Recognition of a helical site on a Salmonella enterica lyase by a minibinder

A surface that mixes nonpolar and charged groups poses a double problem: a partner must cover the hydrocarbon without stranding polar groups away from water. This largely helical site on a Salmonella enterica lyase is such a surface, with phenylalanine, valine and leucine lying among lysines, an aspartate and neutral polar residues.

The target sequence, which may be a single domain of the enzyme, is: MKVIEKYKQKKERREIFLYEKYKNYTIEQLTPILYDNDPLKRNAAIFCLQILSGDDVFNLSMNLCHSRDNYKKKIGVTILSQMTHVI

The starting binder, 78 residues long, is: NRQKQILDAYRDMLKYLEELVEEGSFSKDDVEFAASVGRNLIASKEKQPAFKDPEVRRELGEVIEQYAKFMAKVKKSQ

A model of the two together, with the target as the first chain:
């Protein structure tokens, strides 16, 4: 139980750090992070794209949704579904 | 029409999920993802001003029903 709590605290701090780092990134900087091996990096990039929103993020999301790659399709739908404003 | 493009993306995703089921590749993570999509569609119908056009709202309702039928089918095969 203490080991699990310590792991959760470390994970939480890393999530906050990644968000603080990525929140000022451009779409060009965020896009490659969508394919990072680290799920915490991927989730932070997705969240930042959803907050950034706008026409460029919509176009990125639609391009991903049209990909033949299963993983890219899921990323595209995920970003699209919770953008802070949809046109 | 961006709303129609969004609805088409959800339809294409559903076709893809159906293909995974047919192939035997549909995982527990895919079940959770599909359920999440269905919930987000319902929230969009209830809360998104962009989906106030009557024709778009009718199409959104159809897509919501398609996801609900898919989820019911998948749950029966468990």
């Amino acid at each position: 139980m203490k080991v699990i709590e310590k792991y959760k605290q470390k994970k939480e701090r890393r999530e906050i750090f990644l968000y603080e780092k990525y929140k000022n990134y451009t779409i060009e900087q965020l896009t490659p992070i969508l394919y990072d091996n680290d799920p915490l990096k991927r989730n932070a990039a997705i969240f930042c794209l959803q907050i950034l929103s706008g026409d460029d993020v919509f176009n990125l999301s639609m391009n991903l949704c049209h990909s033949r790659d299963n993983y890219k399709k899921k990323i595209g739908v995920t970003i699209l579904s919770q953008m802070t404003h949809v046109i | 029409n961006r709303q129609k493009q969004i609805l088409d993306a959800y339809r294409d995703m559903l076709k893809y999920l159906e293909e995974l089921v047919e192939e035997g590749s549909f995982s527990k993570d895919d079940v959770e993802f599909a359920a999440s999509v269905g919930r987000n569609l319902i929230a969009s119908k209830e809360k998104q001003p962009a989906f106030k056009d009557p024709e778009v709202r009718r199409e959104l309702g159809e897509v919501i029903e398609q996801y609900a039928k898919f989820m019911a089918k998948v749950k029966k095969s468990q």

All structures and all effects of substitutions here are computed rather than measured. Each step modifies the running best, which at first is the starting binder.

1. F33Y and N40E alter the binder's second helix, where Phe33 rests on target Lys74 and Val77 and Asn40 hydrogen-bonds to target Ser81. Against the running best, the pair is predicted to lose heavily on binding. No reliable bound arrangement emerges, so contacts cannot explain the loss, and neither substitution can be blamed alone.

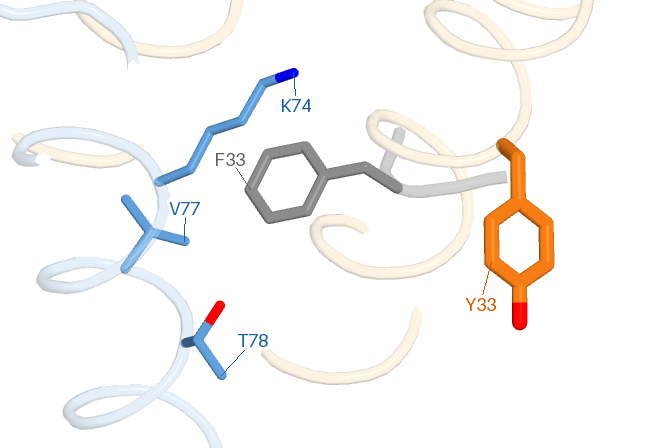
F33Y laid onto the earlier pose, with the old side chain gray, the new one orange, and target Lys74, Val77 and Thr78 blue. In every panel, a dashed line is a polar contact in that particular model; the text follows the consensus of the predictions, so the two can differ.

2. Y16E replaces a first-helix tyrosine that lies against target Asn70 and hydrogen-bonds to it, while Q48N shortens a loop glutamine that grazes target Val86. The computed verdict is stabilizing for binding, and both are carried forward. Binder Glu16 keeps the hydrogen bond and leans on target Lys73, and binder Asn48 bonds to the backbone of target Met83. A negative charge near lysine and an amide anchoring the loop could each help, but their contributions are not separated.

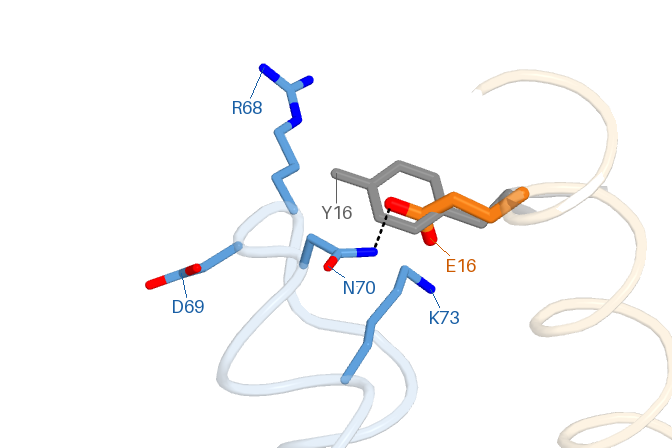
Y16E with target Arg68, Asp69, Asn70 and Lys73.

3. F33L exchanges the binder's ring over target Lys74 and Val77 for a branched aliphatic group. The change decreases predicted affinity. The binder shifts, and its Leu33 meets target Asn70, Lys73 and Lys74 but leaves Val77. Binder Met13 replaces Ala9 against target Cys65, and binder Tyr10 loses target Ser81, although polar contacts form elsewhere. The broad phenyl ring probably helps seat the helices in a way that leucine cannot.

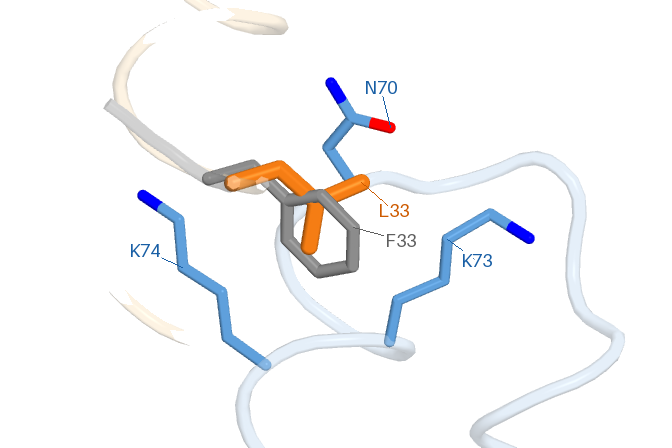
F33L with target Asn70, Lys73 and Lys74, the old binder laid onto the new pose.

4. A9E places a carboxylate in the first helix, where the methyl group of binder Ala9 touches target Cys65. Swapping it in is expected to leave a much weaker binder. The complex no longer has a dependable geometry. A plausible reason is that this close approach offers neither room nor water for a longer, charged side chain.

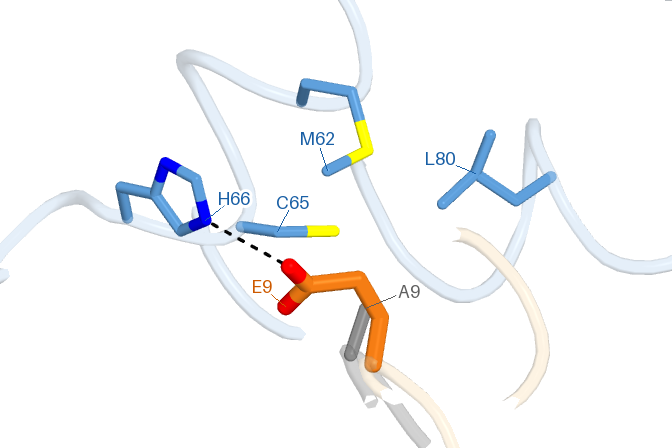
A9E with target Met62, Cys65, His66 and Leu80.

5. N40S shortens binder Asn40, which hydrogen-bonds to target Ser81 and also contacts Gln82. Predicted affinity is roughly maintained, and the running best keeps asparagine. Serine only brushes those two residues, while binder Val37 loses target Val77 and binder Asn48 loses its backbone bond. These contacts apparently contribute little on balance.

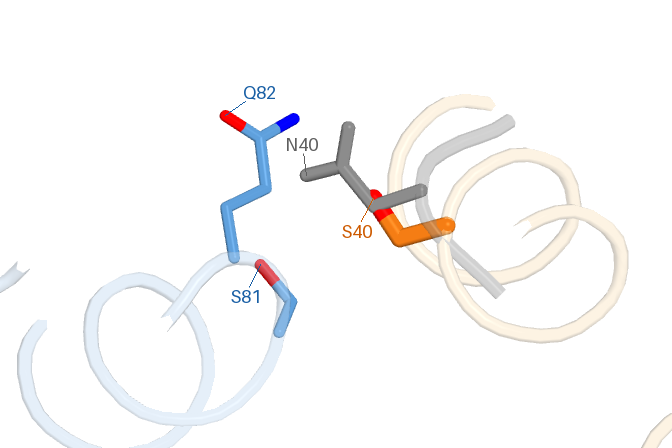
N40S with target Ser81 and Gln82.

6. E16D removes a methylene from binder Glu16, the partner of target Asn70 and Lys73. The substitution is modelled as about neutral for binding, so glutamate stays. Aspartate gives up the hydrogen bond to Asn70 and forms a salt bridge with Lys73. One polar interaction seems to compensate for the other.

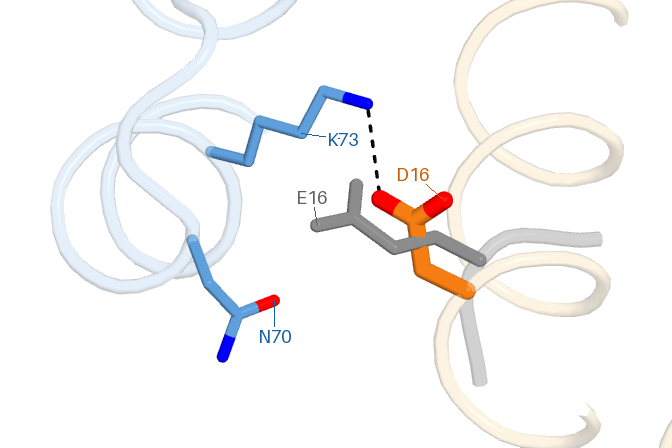
E16D with target Asn70 and Lys73.

7. R2Y changes the start of the first helix, where binder Arg2 forms a salt bridge with target Asp55 and lies along Phe58 and Ile87. Against the running best, it is predicted to lose by a wide margin. The binder cannot be placed with confidence. Tyrosine offers nonpolar surface but no positive charge, which suggests that the ion pair matters.

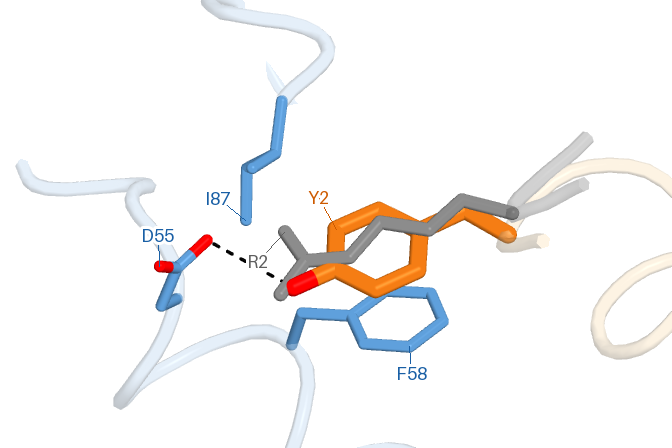
R2Y with target Asp55, Phe58 and Ile87.

8. R2E reverses the charge of the same binder arginine, opposite target Asp55. The computed verdict is strongly destabilizing for binding. Again no trustworthy complex results. Glutamate would be expected to repel the aspartate, although the tyrosine result suggests that losing arginine is damaging even without repulsion.

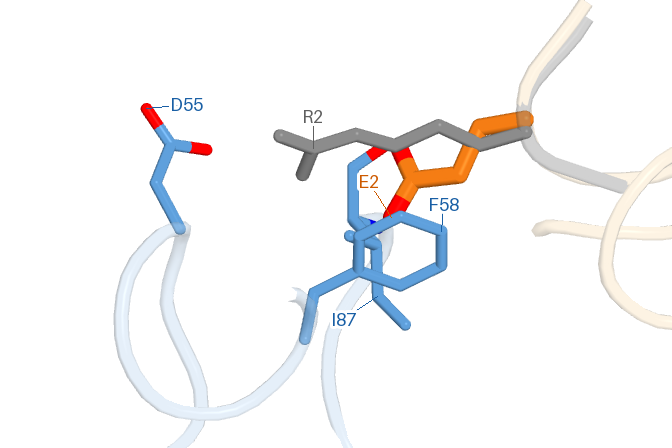
R2E laid onto the earlier pose, with target Asp55, Phe58 and Ile87.

9. F33W enlarges the binder's ring on target Lys74 and Val77, and P49Y replaces a loop proline that skims target Val86. Together they decrease predicted affinity. Binder Trp33 keeps both contacts and adds a hydrogen bond to target Thr78, but Tyr49 finds no lasting partner and neighbouring Asn48 loses its bond to target Met83. Either a bulkier ring or a loop deprived of proline's rigidity could outweigh the added bond.

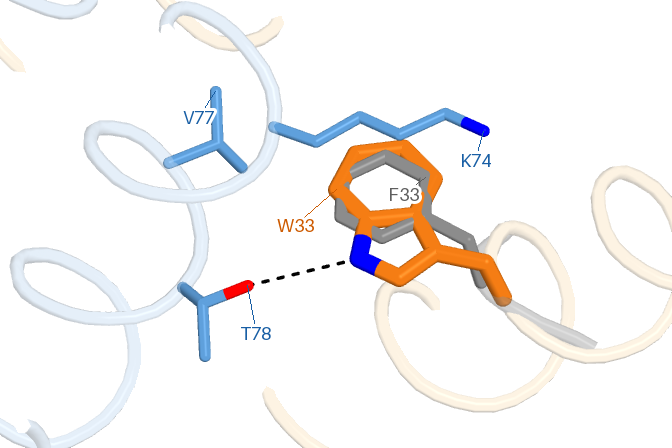
F33W with target Lys74, Val77 and Thr78.

10. F33I puts a β-branched residue in place of the ring covering target Lys74 and Val77, and A50F enlarges a loop alanine that sits against target Val86. Swapping in both is expected to leave a far weaker binder. There is no credible docked structure to inspect. Loss of the ring may contribute, as with leucine, and crowding at the loop may add to it.

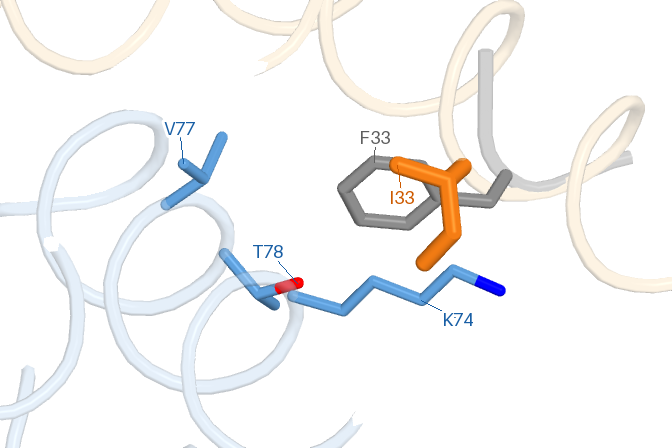
F33I laid onto the earlier pose, with target Lys74, Val77 and Thr78.

11. R2F removes the arginine that meets target Asp55, Phe58 and Ile87, and P49I replaces the proline at the edge of target Val86. Relative to the running best, predicted affinity decreases sharply. The binding mode becomes uncertain. The missing salt bridge would fit both earlier substitutions of binder Arg2, though a cost from the loop cannot be excluded.

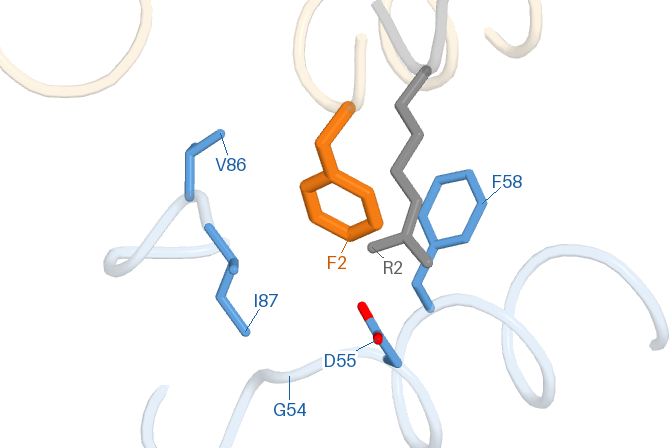
R2F with target Gly54, Asp55, Phe58, Val86 and Ile87.

12. Y10L and M13E alter the first helix. Binder Tyr10 contacts target Val77 and hydrogen-bonds to the Ser81 backbone, while binder Met13 spans target Lys73, Lys74 and Val77. The pair is modelled as unfavorable for binding. Leu10 retains only a glancing contact with Val77, and Glu13 touches that valine but neither lysine. Binder Ala9 leaves target Cys65, and binder Glu16 trades its bond to target Asn70 for a salt bridge with Lys73. Reduced packing at either substituted position could account for the loss.

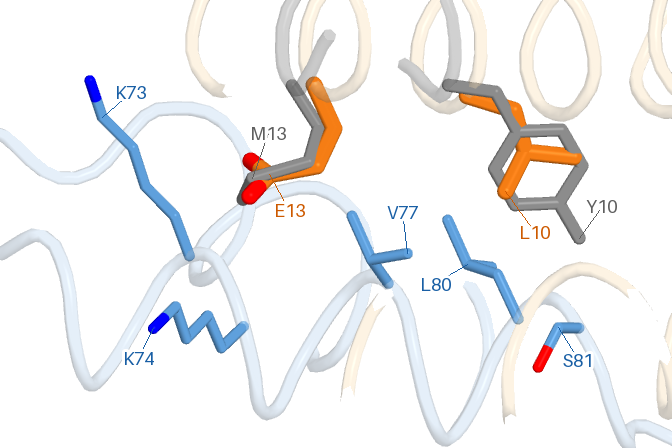
Y10L and M13E with target Lys73, Lys74, Val77, Leu80 and Ser81.

13. I6V trims one carbon from binder Ile6, which sits in the first helix against target Phe58 and Leu80. Against the running best, it is predicted to win on binding, and it is carried forward. Valine keeps both partners, binder Gln5 leaves target Phe58, and binder Asn48 gains a hydrogen bond to the backbone of target Thr84. The smaller side chain may let the binder settle more comfortably, although the local contacts do not show why.

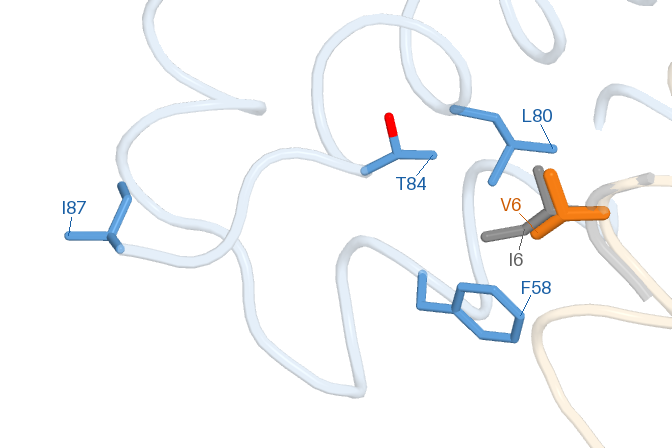
I6V with target Phe58, Leu80, Thr84 and Ile87.

14. N48Y replaces the loop asparagine that now bonds to the backbone of target Thr84 and nestles against Thr84 and His85. The computed verdict is destabilizing for binding. Tyrosine makes only marginal contact with Thr84. A compact amide probably matches this stretch of backbone better than a long, rigid phenol does.

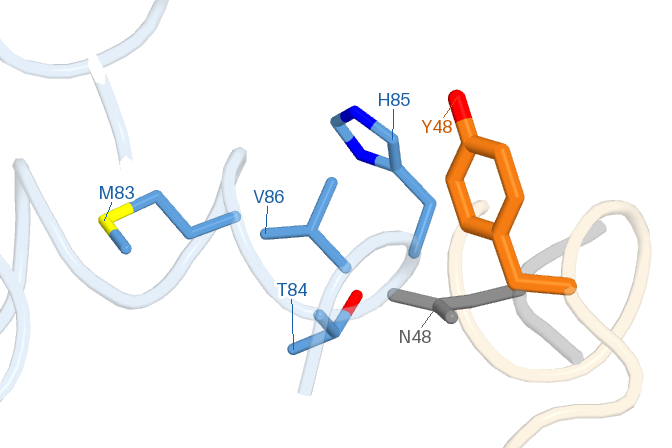
N48Y with target Met83, Thr84, His85 and Val86.

15. F33Q substitutes an amide for the ring on target Lys74 and Val77, and A50L enlarges a loop alanine that now has no persistent target contact. The changes greatly decrease predicted affinity. Binder Gln33 keeps only Lys74, and Leu50 just reaches target Leu80 and Ile87. Hydrogen bonds to the target backbone rearrange, binder Met13 loses target Val77, and binder Glu16 loses its bond to target Asn70. Poorer cover of the valine is a reasonable explanation, but the two substitutions are not tested apart.

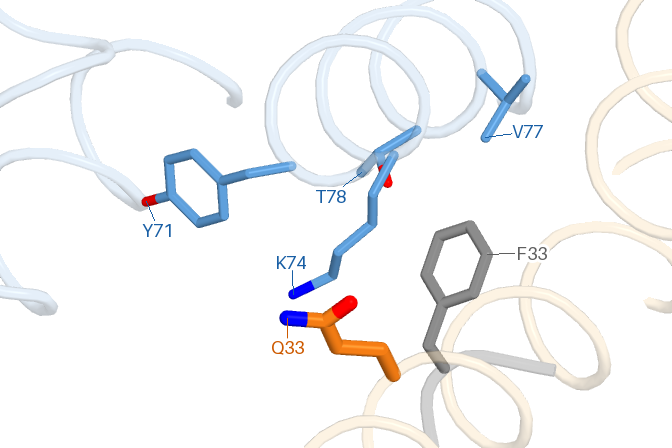
F33Q with target Tyr71, Lys74, Val77 and Thr78.

16. M13Q introduces a polar side chain of similar length where binder Met13 lies across target Lys73, Lys74 and Val77. Swapping it in is expected to leave a weaker binder. Glutamine holds only the valine, and binder Glu16 again exchanges its bond to target Asn70 for a salt bridge with Lys73. Glutamate at position 13 also loses both lysines, which suggests that this position recognizes their hydrocarbon stems and needs a nonpolar group.

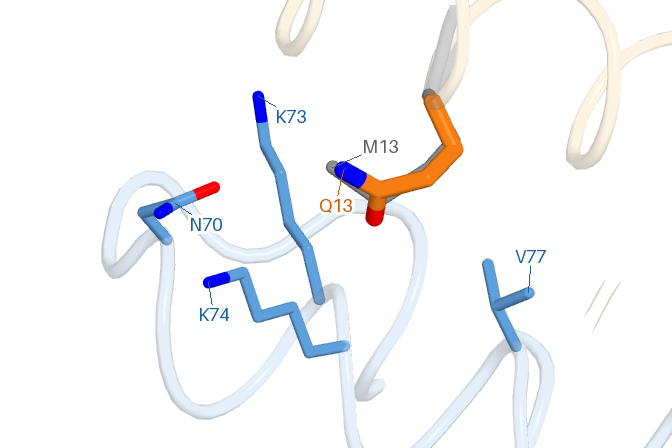
M13Q with target Asn70, Lys73, Lys74 and Val77.

The best design overall carries I6V, Y16E and Q48N. Its interface is confidently modelled, and it is predicted to bind far better than the starting binder.

Its sequence is: NRQKQVLDAYRDMLKELEELVEEGSFSKDDVEFAASVGRNLIASKEKNPAFKDPEVRRELGEVIEQYAKFMAKVKKSQ

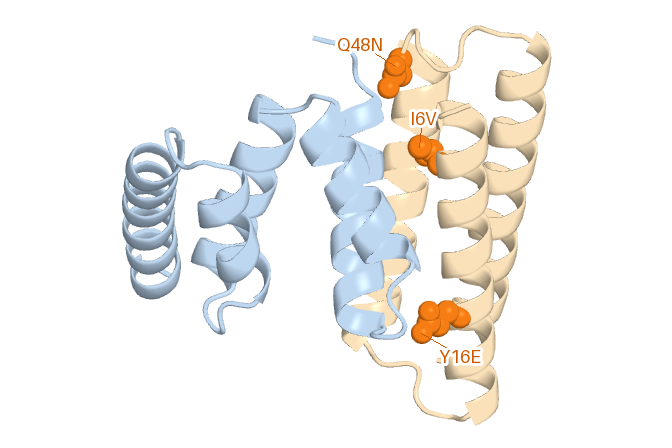
The final complex, with the target pale blue, the binder pale orange, and the side chains changed by I6V, Y16E and Q48N as orange spheres.

The predictions favor a binder with a closely fitted, largely nonpolar centre. Binder Val6 suits target Phe58 and Leu80 better than isoleucine does, and the small binder Ala9 faces target Cys65. Binder Tyr10, Met13, Phe33 and Val37 gather around target Val77, with the methionine and phenylalanine also lying against target lysine and the tyrosine bonding to the Ser81 backbone. No variant lacking Phe33 does as well, although only leucine is tested alone.

Around this centre, they favor complementary polar groups: binder Arg2 opposite target Asp55, an acidic residue at position 16 near target Lys73, and binder Asn48 against the backbone of target Thr84. The gain from the last two is seen only jointly. Binder Asp30 pairs with target Lys74 but is never varied, and position 40 accepts serine about as well as asparagine. The predictions argue against removing Arg2, placing glutamate at position 9, making position 13 polar, giving up the ring at position 33, or putting a bulky aromatic group at position 48.